Side-chain swaps in a minibinder against a phage tail terminator family protein

The target is a phage tail terminator family protein from Tyzzerella, and the sequence used may represent just one domain of it.

Target sequence: MIASIIKAITYTIKSEFEDIDVNSTDIDAGYNLPCFFIKIDSIKTEKMSTKIDTLYIVLEIIYVCENEKENQTECFRVSEILKNILLEKPIRVGEDISFQIYEDSLDIGDDYVSLTCDIEMNLIKDIEENLDYMEDIIIK

The site combines the last strand of this chain, with its adjoining loop, and a neighbouring surface of strands and loops. Both regions mix hydrophobic side chains with polar and charged ones, many of them acidic. The binder has 72 residues.

Starting binder: GKHYELDITGLPDEVRRRITKVARQQAHRLSGKQFKDIVIDLANSYAKEVGEPELTEEEIEELRKSFHELNN

A model of the two together, with the target as the first chain:
Amino acid sequence: MIASIIKAITYTIKSEFEDIDVNSTDIDAGYNLPCFFIKIDSIKTEKMSTKIDTLYIVLEIIYVCENEKENQTECFRVSEILKNILLEKPIRVGEDISFQIYEDSLDIGDDYVSLTCDIEMNLIKDIEENLDYMEDIIIK
Amino acid sequence: GKHYELDITGLPDEVRRRITKVARQQAHRLSGKQFKDIVIDLANSYAKEVGEPELTEEEIEELRKSFHELNN
């Protein structure tokens, strides 16, 4: 599940930043600038009910600028794009599951952007295969 | 596919929040029966958490009556 979530976020970033590397680890010393990093800050699992465990993830999306002359303007631009593509609508994991990212904080420095994100994912236990799936539901 | 409506106005705000998140994330993986079972499970688990009684059979039946397929 965690790897699939990171992959979905990476694909979403790449949809607007096609030529910019997204690094999922901090060990590779050969990275190019500008680039993104995705860093997992914490992972917790909580038993929400008999049928549901809830996965809580705090992660950080970091953009590091290349151009020292106009870095702050670039950082503001990137932060606005990140908010738009990550926070405004659900993100799909494979065909079956979607999740919403919530902003915990945004730090815009002179040459970087750091967006700290909260993710809550419900994991339904013992889903039996069924031929009569709902397409959607309206909750009042 | 099938489109449904469920009225949970009578449930605690926290239970309604939990139900809404499950629906947004995974409703299309579930049958109507499975979703109803999850709604009851979330409500009863929360009641136990806060030290209140679980749903009565009458309350469960009222929830089931509010769950219906939308016709177009």
């Amino acid at each position: 599940m965690i790897a699939s979530i990171i992959k979905a976020i990476t694909y979403t970033i790449k949809s607007e930043f096609e030529d910019i590397d997204v690094n999922s680890t901090d060990i590779d010393a050969g990275y190019n600038l500008p680039c993104f990093f995705i860093k997992i800050d914490s992972i917790k699992t909580e038993k929400m009910s008999t049928k549901i465990d809830t996965l809580y993830i705090v992660l950080e999306i970091i953009y590091v600028c290349e151009n020292e002359k106009e870095n702050q303007t670039e950082c503001f631009r990137v932060s606005e794009i990140l908010k738009n593509i990550l926070l405004e609508k659900p993100i799909r994991v494979g065909e079956d599951i979607s999740f919403q990212i919530y902003e915990d904080s945004l730090d815009i420095g002179d040459d970087y952007v750091s967006l700290t994100c909260d993710i809550e994912m419900n994991l339904i236990k013992d889903i039996e295969e069924n031929l009569d799936y709902m397409e959607d539901i309206i909750i009042k | 596919g099938k489109h449904y409506e469920l009225d949970i106005t009578g449930l605690p705000d926290e239970v309604r929040r939990r139900i809404t998140k499950v629906a947004r994330q995974q409703a299309h993986r579930l049958s109507g029966k499975q979703f109803k079972d999850i709604v009851i499970d979330l409500a009863n688990s929360y009641a136990k958490e806060v030290g209140e009684p679980e749903l009565t059979e009458e309350e469960i039946e009222e929830l089931r009556k509010s769950f219906h397929e939308l016709n177009n």

Initially, the binder's first strand pairs with the target's terminal strand through backbone hydrogen bonds, running from target E135 to K140. Binder helix 1 lies against target I52, S98, E120, N122 and I139. The following loop reaches target D96, I97 and M134, while helix 2 meets target S49 to I52 and the hydrophobic residues of the terminal segment. All structures and effects on binding described here come from computational prediction, not from experiment. Each design is made from the running best and compared with it, and swaps always refer to binder residues.

1. The first design, K2E/H28D/L30D, is disfavored by the calculation. The variant cannot be placed reliably on the target, so only the old contacts offer clues. Binder K2, in the strand, formed a salt bridge with target D132, while in the loop H28 touched target D96 and L30 lay against target I124. New carboxylates near acidic residues and a hydrophobic one plausibly fit badly, though no single swap can be blamed. The starting binder remains the running best.

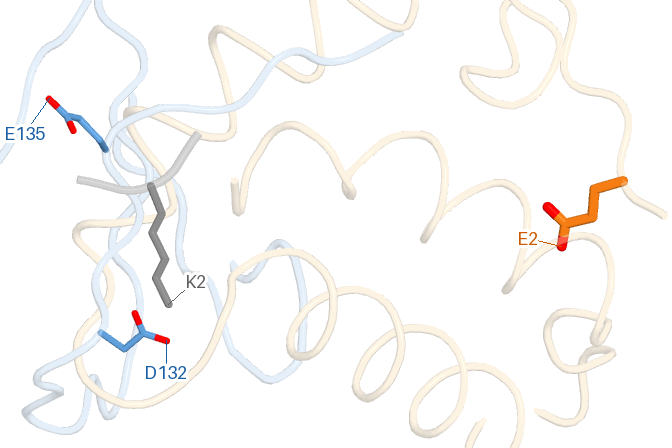
K2E near target D132 and E135, with the variant laid onto the earlier pose, the old side chain in gray, the new one in orange and target residues in blue. Throughout, dashed lines are the polar contacts of just the one model drawn; a bond that most other predictions lack is treated as absent in the text.

2. With T20I/V22I/G32A, the binder is predicted to bind more tightly. In helix 1, T20 only grazed target I139, whereas I20 rests against it, and I22 keeps the valine's contacts with target I52 and N122. In helix 2, A32 stays as marginal to target D132 and M134 as the glycine was. Fuller hydrophobic contact is a likely explanation, and alanine may steady the helix, but the contributions cannot be separated. All three swaps are carried forward.

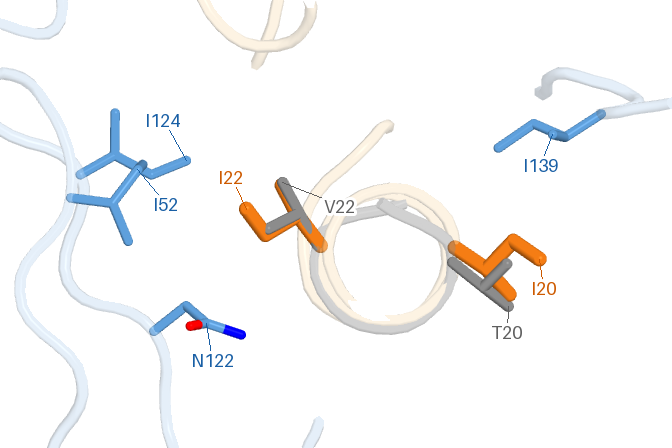
V22I and T20I with target I52, N122, I124 and I139.

3. The modelled interface deteriorates with L6A/R29Y/L30A. Both alanines preserve their backbone hydrogen bonds, in the strand and loop respectively, but A30 loses the leucine's contact with target I124. Loop residue Y29 still touches target D96 but no longer I97, and lacks the positive charge that suited this acidic neighbourhood. Any of these changes could contribute, and the set is dropped.

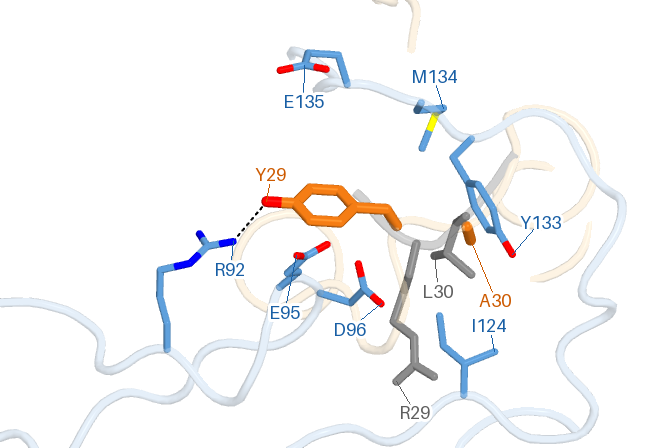
R29Y and L30A among target residues including D96, I124 and M134.

4. L42Y, in helix 2, is predicted to be helpful. Leucine reached only target I52, while tyrosine also covers target M48 and S49. The broad aromatic ring appears to suit this partly hydrophobic edge of the site. Elsewhere, binder R18 gains a hydrogen bond to target T54, although binder Q26 and L30 lose contact with target I124. Y42 joins the running best.

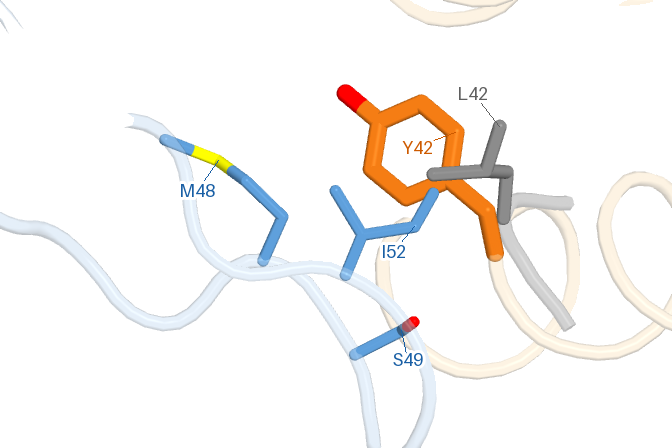
L42Y beside target M48, S49 and I52.

5. T9D/K21V/D37P is predicted to be harmless, but brings no gain. Loop residue 9 keeps its backbone bond to target K140, and residue 37, in helix 2, remains peripheral to target K51. In helix 1, V21 gives up the lysine's salt bridge with target E120. Either that bridge contributes little or the other swaps offset its loss. The running best is unchanged.

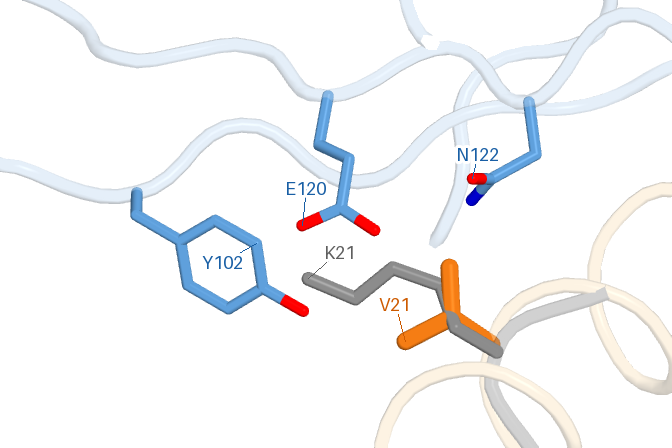
K21V near target Y102, E120 and N122.

6. The calculation disfavors R18M, in helix 1. Arginine formed hydrogen bonds to target T54, Y56 and N122 and a salt bridge with target E120. Methionine retains contact with target M48 and N122 but supplies none of these polar interactions, and binder D41 also loses its bonds to target T50. The position seems to need the charged, hydrogen-bonding tip as well as a long side chain, and R18 stays.

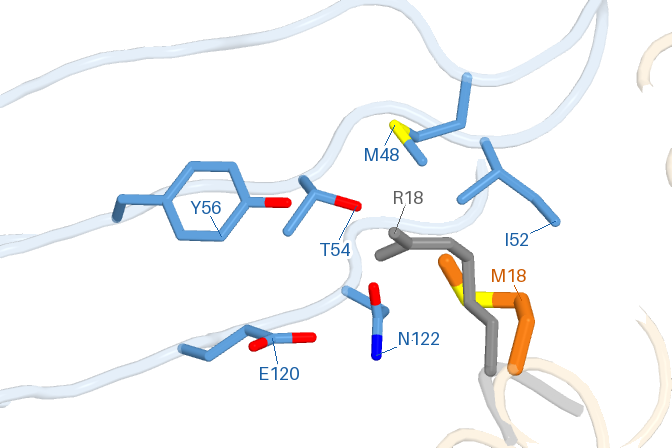
R18M surrounded by target M48, T54, Y56, E120 and N122.

7. D41R, in helix 2, is predicted to be very harmful, and leaves the complex without a dependable arrangement. The aspartate made hydrogen bonds to target S49 and T50 and to the backbone of T50 and K51, while lying against K51. A short, negative acceptor is well matched to such a loop. Arginine probably fails because it is long, donates hydrogen bonds instead of accepting them, and brings positive charge toward a lysine. D41 is retained.

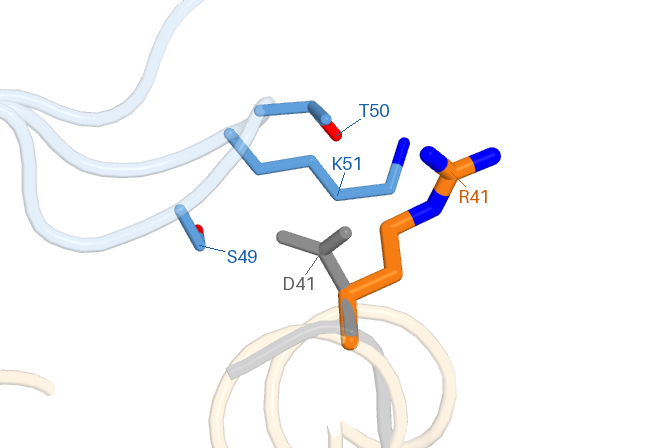
D41R at target S49, T50 and K51, with the variant laid onto the earlier pose.

8. The modelled interface improves with K21R, in helix 1. Arginine preserves the salt bridge to target E120 and adds contact with target Y102. Flat guanidinium groups often sit well against aromatic rings, and this added contact may explain the gain, especially since the bridge was lost without net cost in design 5. R21 is carried forward.

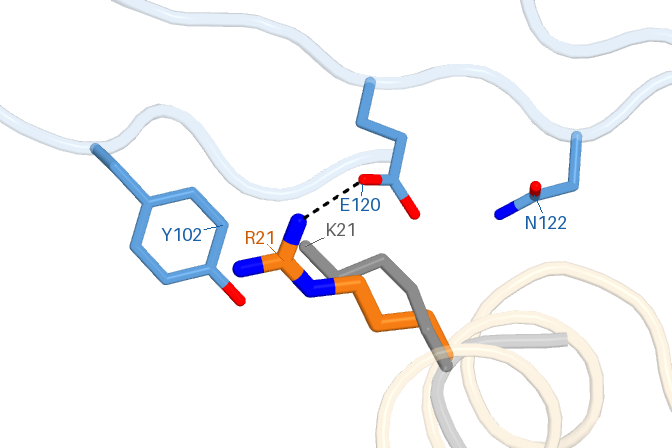
K21R with target Y102, E120 and N122.

9. K2R, near the start of the binder strand, leaves predicted binding essentially unchanged. By this stage the lysine holds only a backbone bond to target E135. Arginine keeps it and restores a salt bridge with target D132, but a charge pair at a chain end may be too exposed to add much. The swap is not adopted.

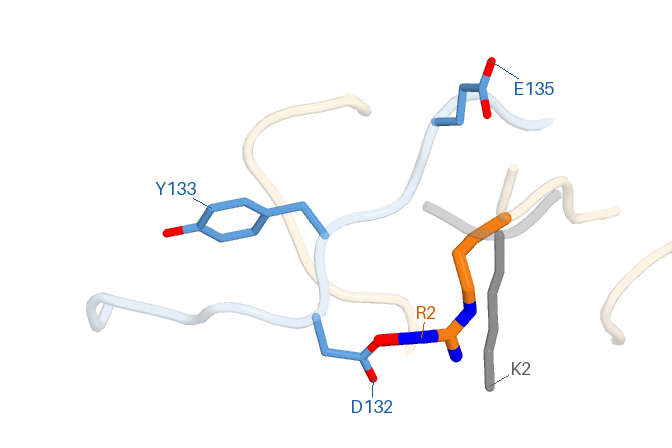
K2R near target D132, Y133 and E135.

10. At the next strand position, H3R is predicted to be neutral. Histidine made hydrogen bonds to target E135 and D136, whereas arginine lies along E135 and forms a salt bridge with D136. One polar arrangement apparently substitutes for another of similar value, and the running best keeps H3.

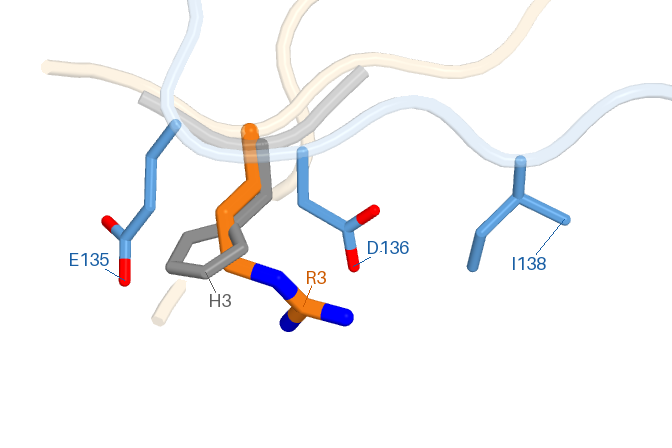
H3R alongside target E135, D136 and I138.

11. The design I20S/I22G/F35L is predicted to bind far more weakly, with no trustworthy placement on the target. In helix 1, I20 had covered target I139, and I22 had touched target I52, N122 and I124. In helix 2, F35 had spanned target M134, I137 and I139. Shrinking all three presumably removes much of the hydrophobic contact, and glycine may also loosen the helix. Their individual shares are unknown, and none is kept.

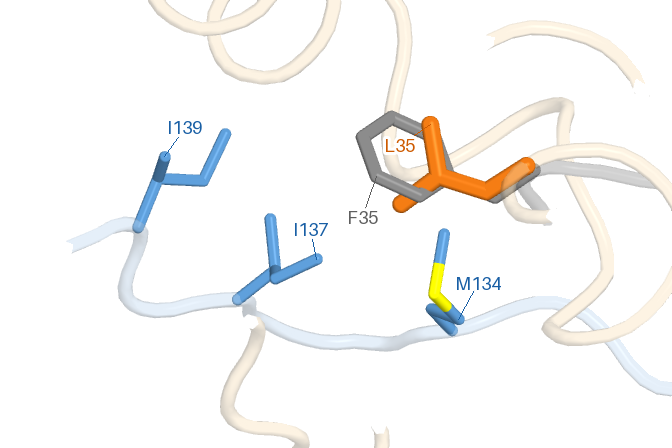
F35L near target M134, I137 and I139.

12. A27L, in the loop between the helices, is favored by the calculation. Alanine scarcely reached target M134 and I137, while leucine settles against both and against D136. It appears to fill spare room beside the hydrophobic side chains of the terminal segment. Binder H28 also gains contact with target E135, and the design comes out ahead even though binder L6, A23 and F35 lose contact with target I139. L27 enters the running best.

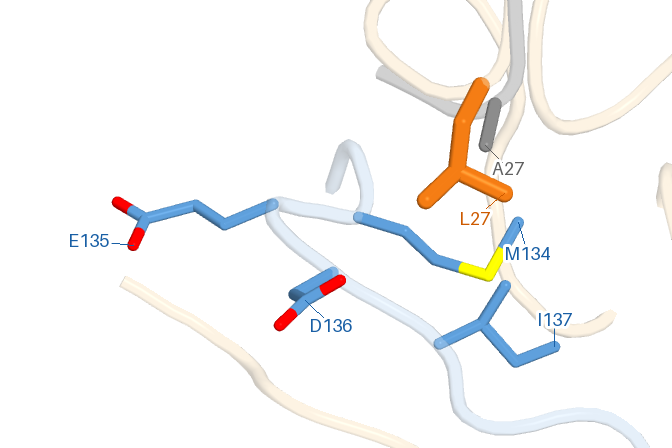
A27L with target M134, E135, D136 and I137.

13. Enlarging the same residue through L27F is predicted to be harmful. Phenylalanine keeps the leucine's partners and adds target E135, but its neighbours pay: binder Y4 loses target I137, Q25 loses target M121, and H28 loses target E135. Although binder F35 regains target I139, the rigid ring may be too bulky for a space that alanine underfills. Leucine remains.

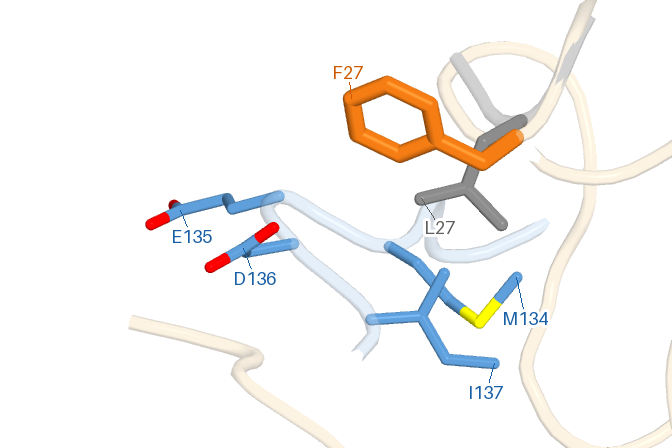
L27F with target M134, E135, D136 and I137.

14. D7S, in the binder strand, makes no appreciable difference to the modelled interface. Aspartate lay against target K140, which the smaller serine hardly reaches. That contact, and the negative charge beside the lysine, therefore seem dispensable. The running best stays as it is.

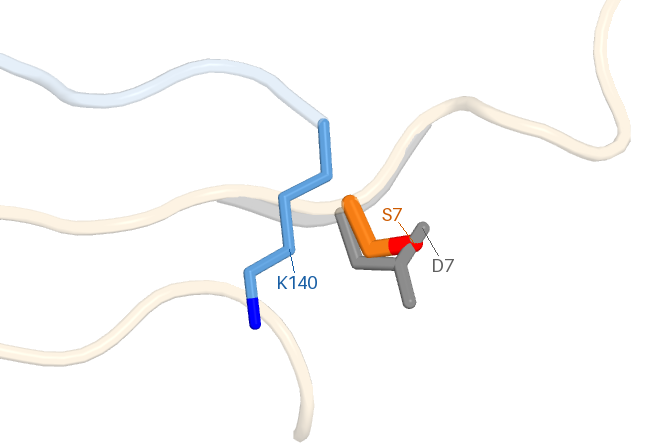
D7S beside target K140.

15. The calculation is likewise indifferent to E5I, in the same strand. Glutamate formed a salt bridge with target K140, while isoleucine contacts both K140 and target I138. Hydrophobic contact from a residue well suited to strands may compensate for the lost charge pair. E5 is left in place.

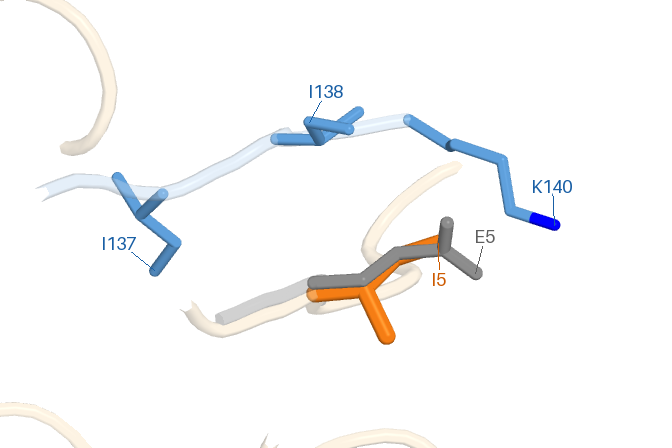
E5I near target I137, I138 and K140.

16. With I19R, in helix 1, the modelled interface deteriorates sharply. Isoleucine only brushed target I139, and arginine has no consistent target partner, so the direct contacts do not explain the size of the effect. Further away, binder T9 loses its backbone bond to target K140, Y4 loses target I137, and R18 loses contact with target N122. I19 may support the binder's own hydrophobic core, which a charge would disturb. The swap is rejected.

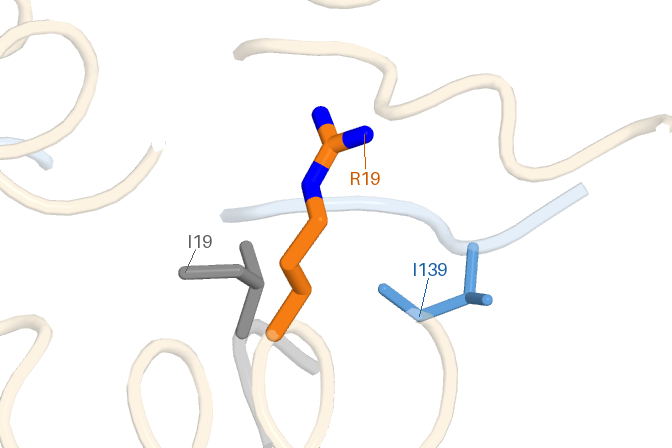
I19R near target I139.

The overall best is design 12, which carries T20I/K21R/V22I/A27L/G32A/L42Y. It is predicted to bind far more tightly than the starting binder, and its interface is modelled with confidence.

Final binder: GKHYELDITGLPDEVRRRIIRIARQQLHRLSAKQFKDIVIDYANSYAKEVGEPELTEEEIEELRKSFHELNN

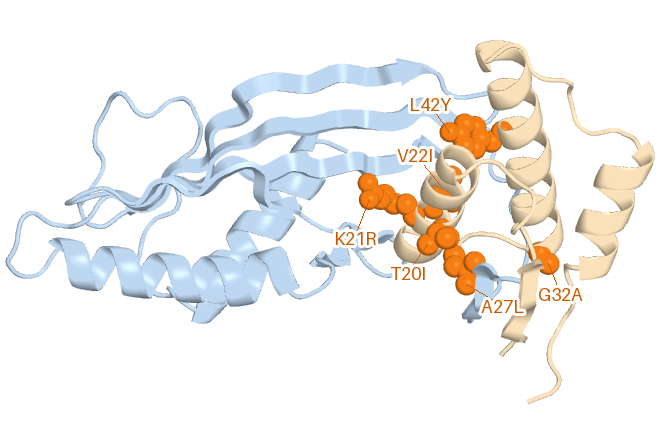
The whole final complex, with the target in pale blue, the binder in pale orange and side chains that differ from the start as orange spheres.

Against this target, the predictions favor a binder strand paired by its backbone with target E135 to K140. The side chains at binder positions 2, 3, 5 and 7 tolerate the individual swaps tried, and new salt bridges at 2 and 3 bring no gain. Hydrophobic fit appears more rewarding, with leucine at binder position 27 against target M134 and I137, and tyrosine at 42 across target M48, S49 and I52. Isoleucines at 20 and 22 and phenylalanine at 35 are also favored, though only on evidence from grouped swaps.

The favored polar anchors are binder R18 among target T54, Y56, E120 and N122, binder R21 against target Y102 and E120, and binder D41 at the target's S49 to K51 loop. The calculations argue against methionine at 18, phenylalanine at 27, and especially arginine at 19 or 41. They also disfavor shrinking several hydrophobic anchors together, and adding a set of acidic side chains opposite the target's own acidic loops.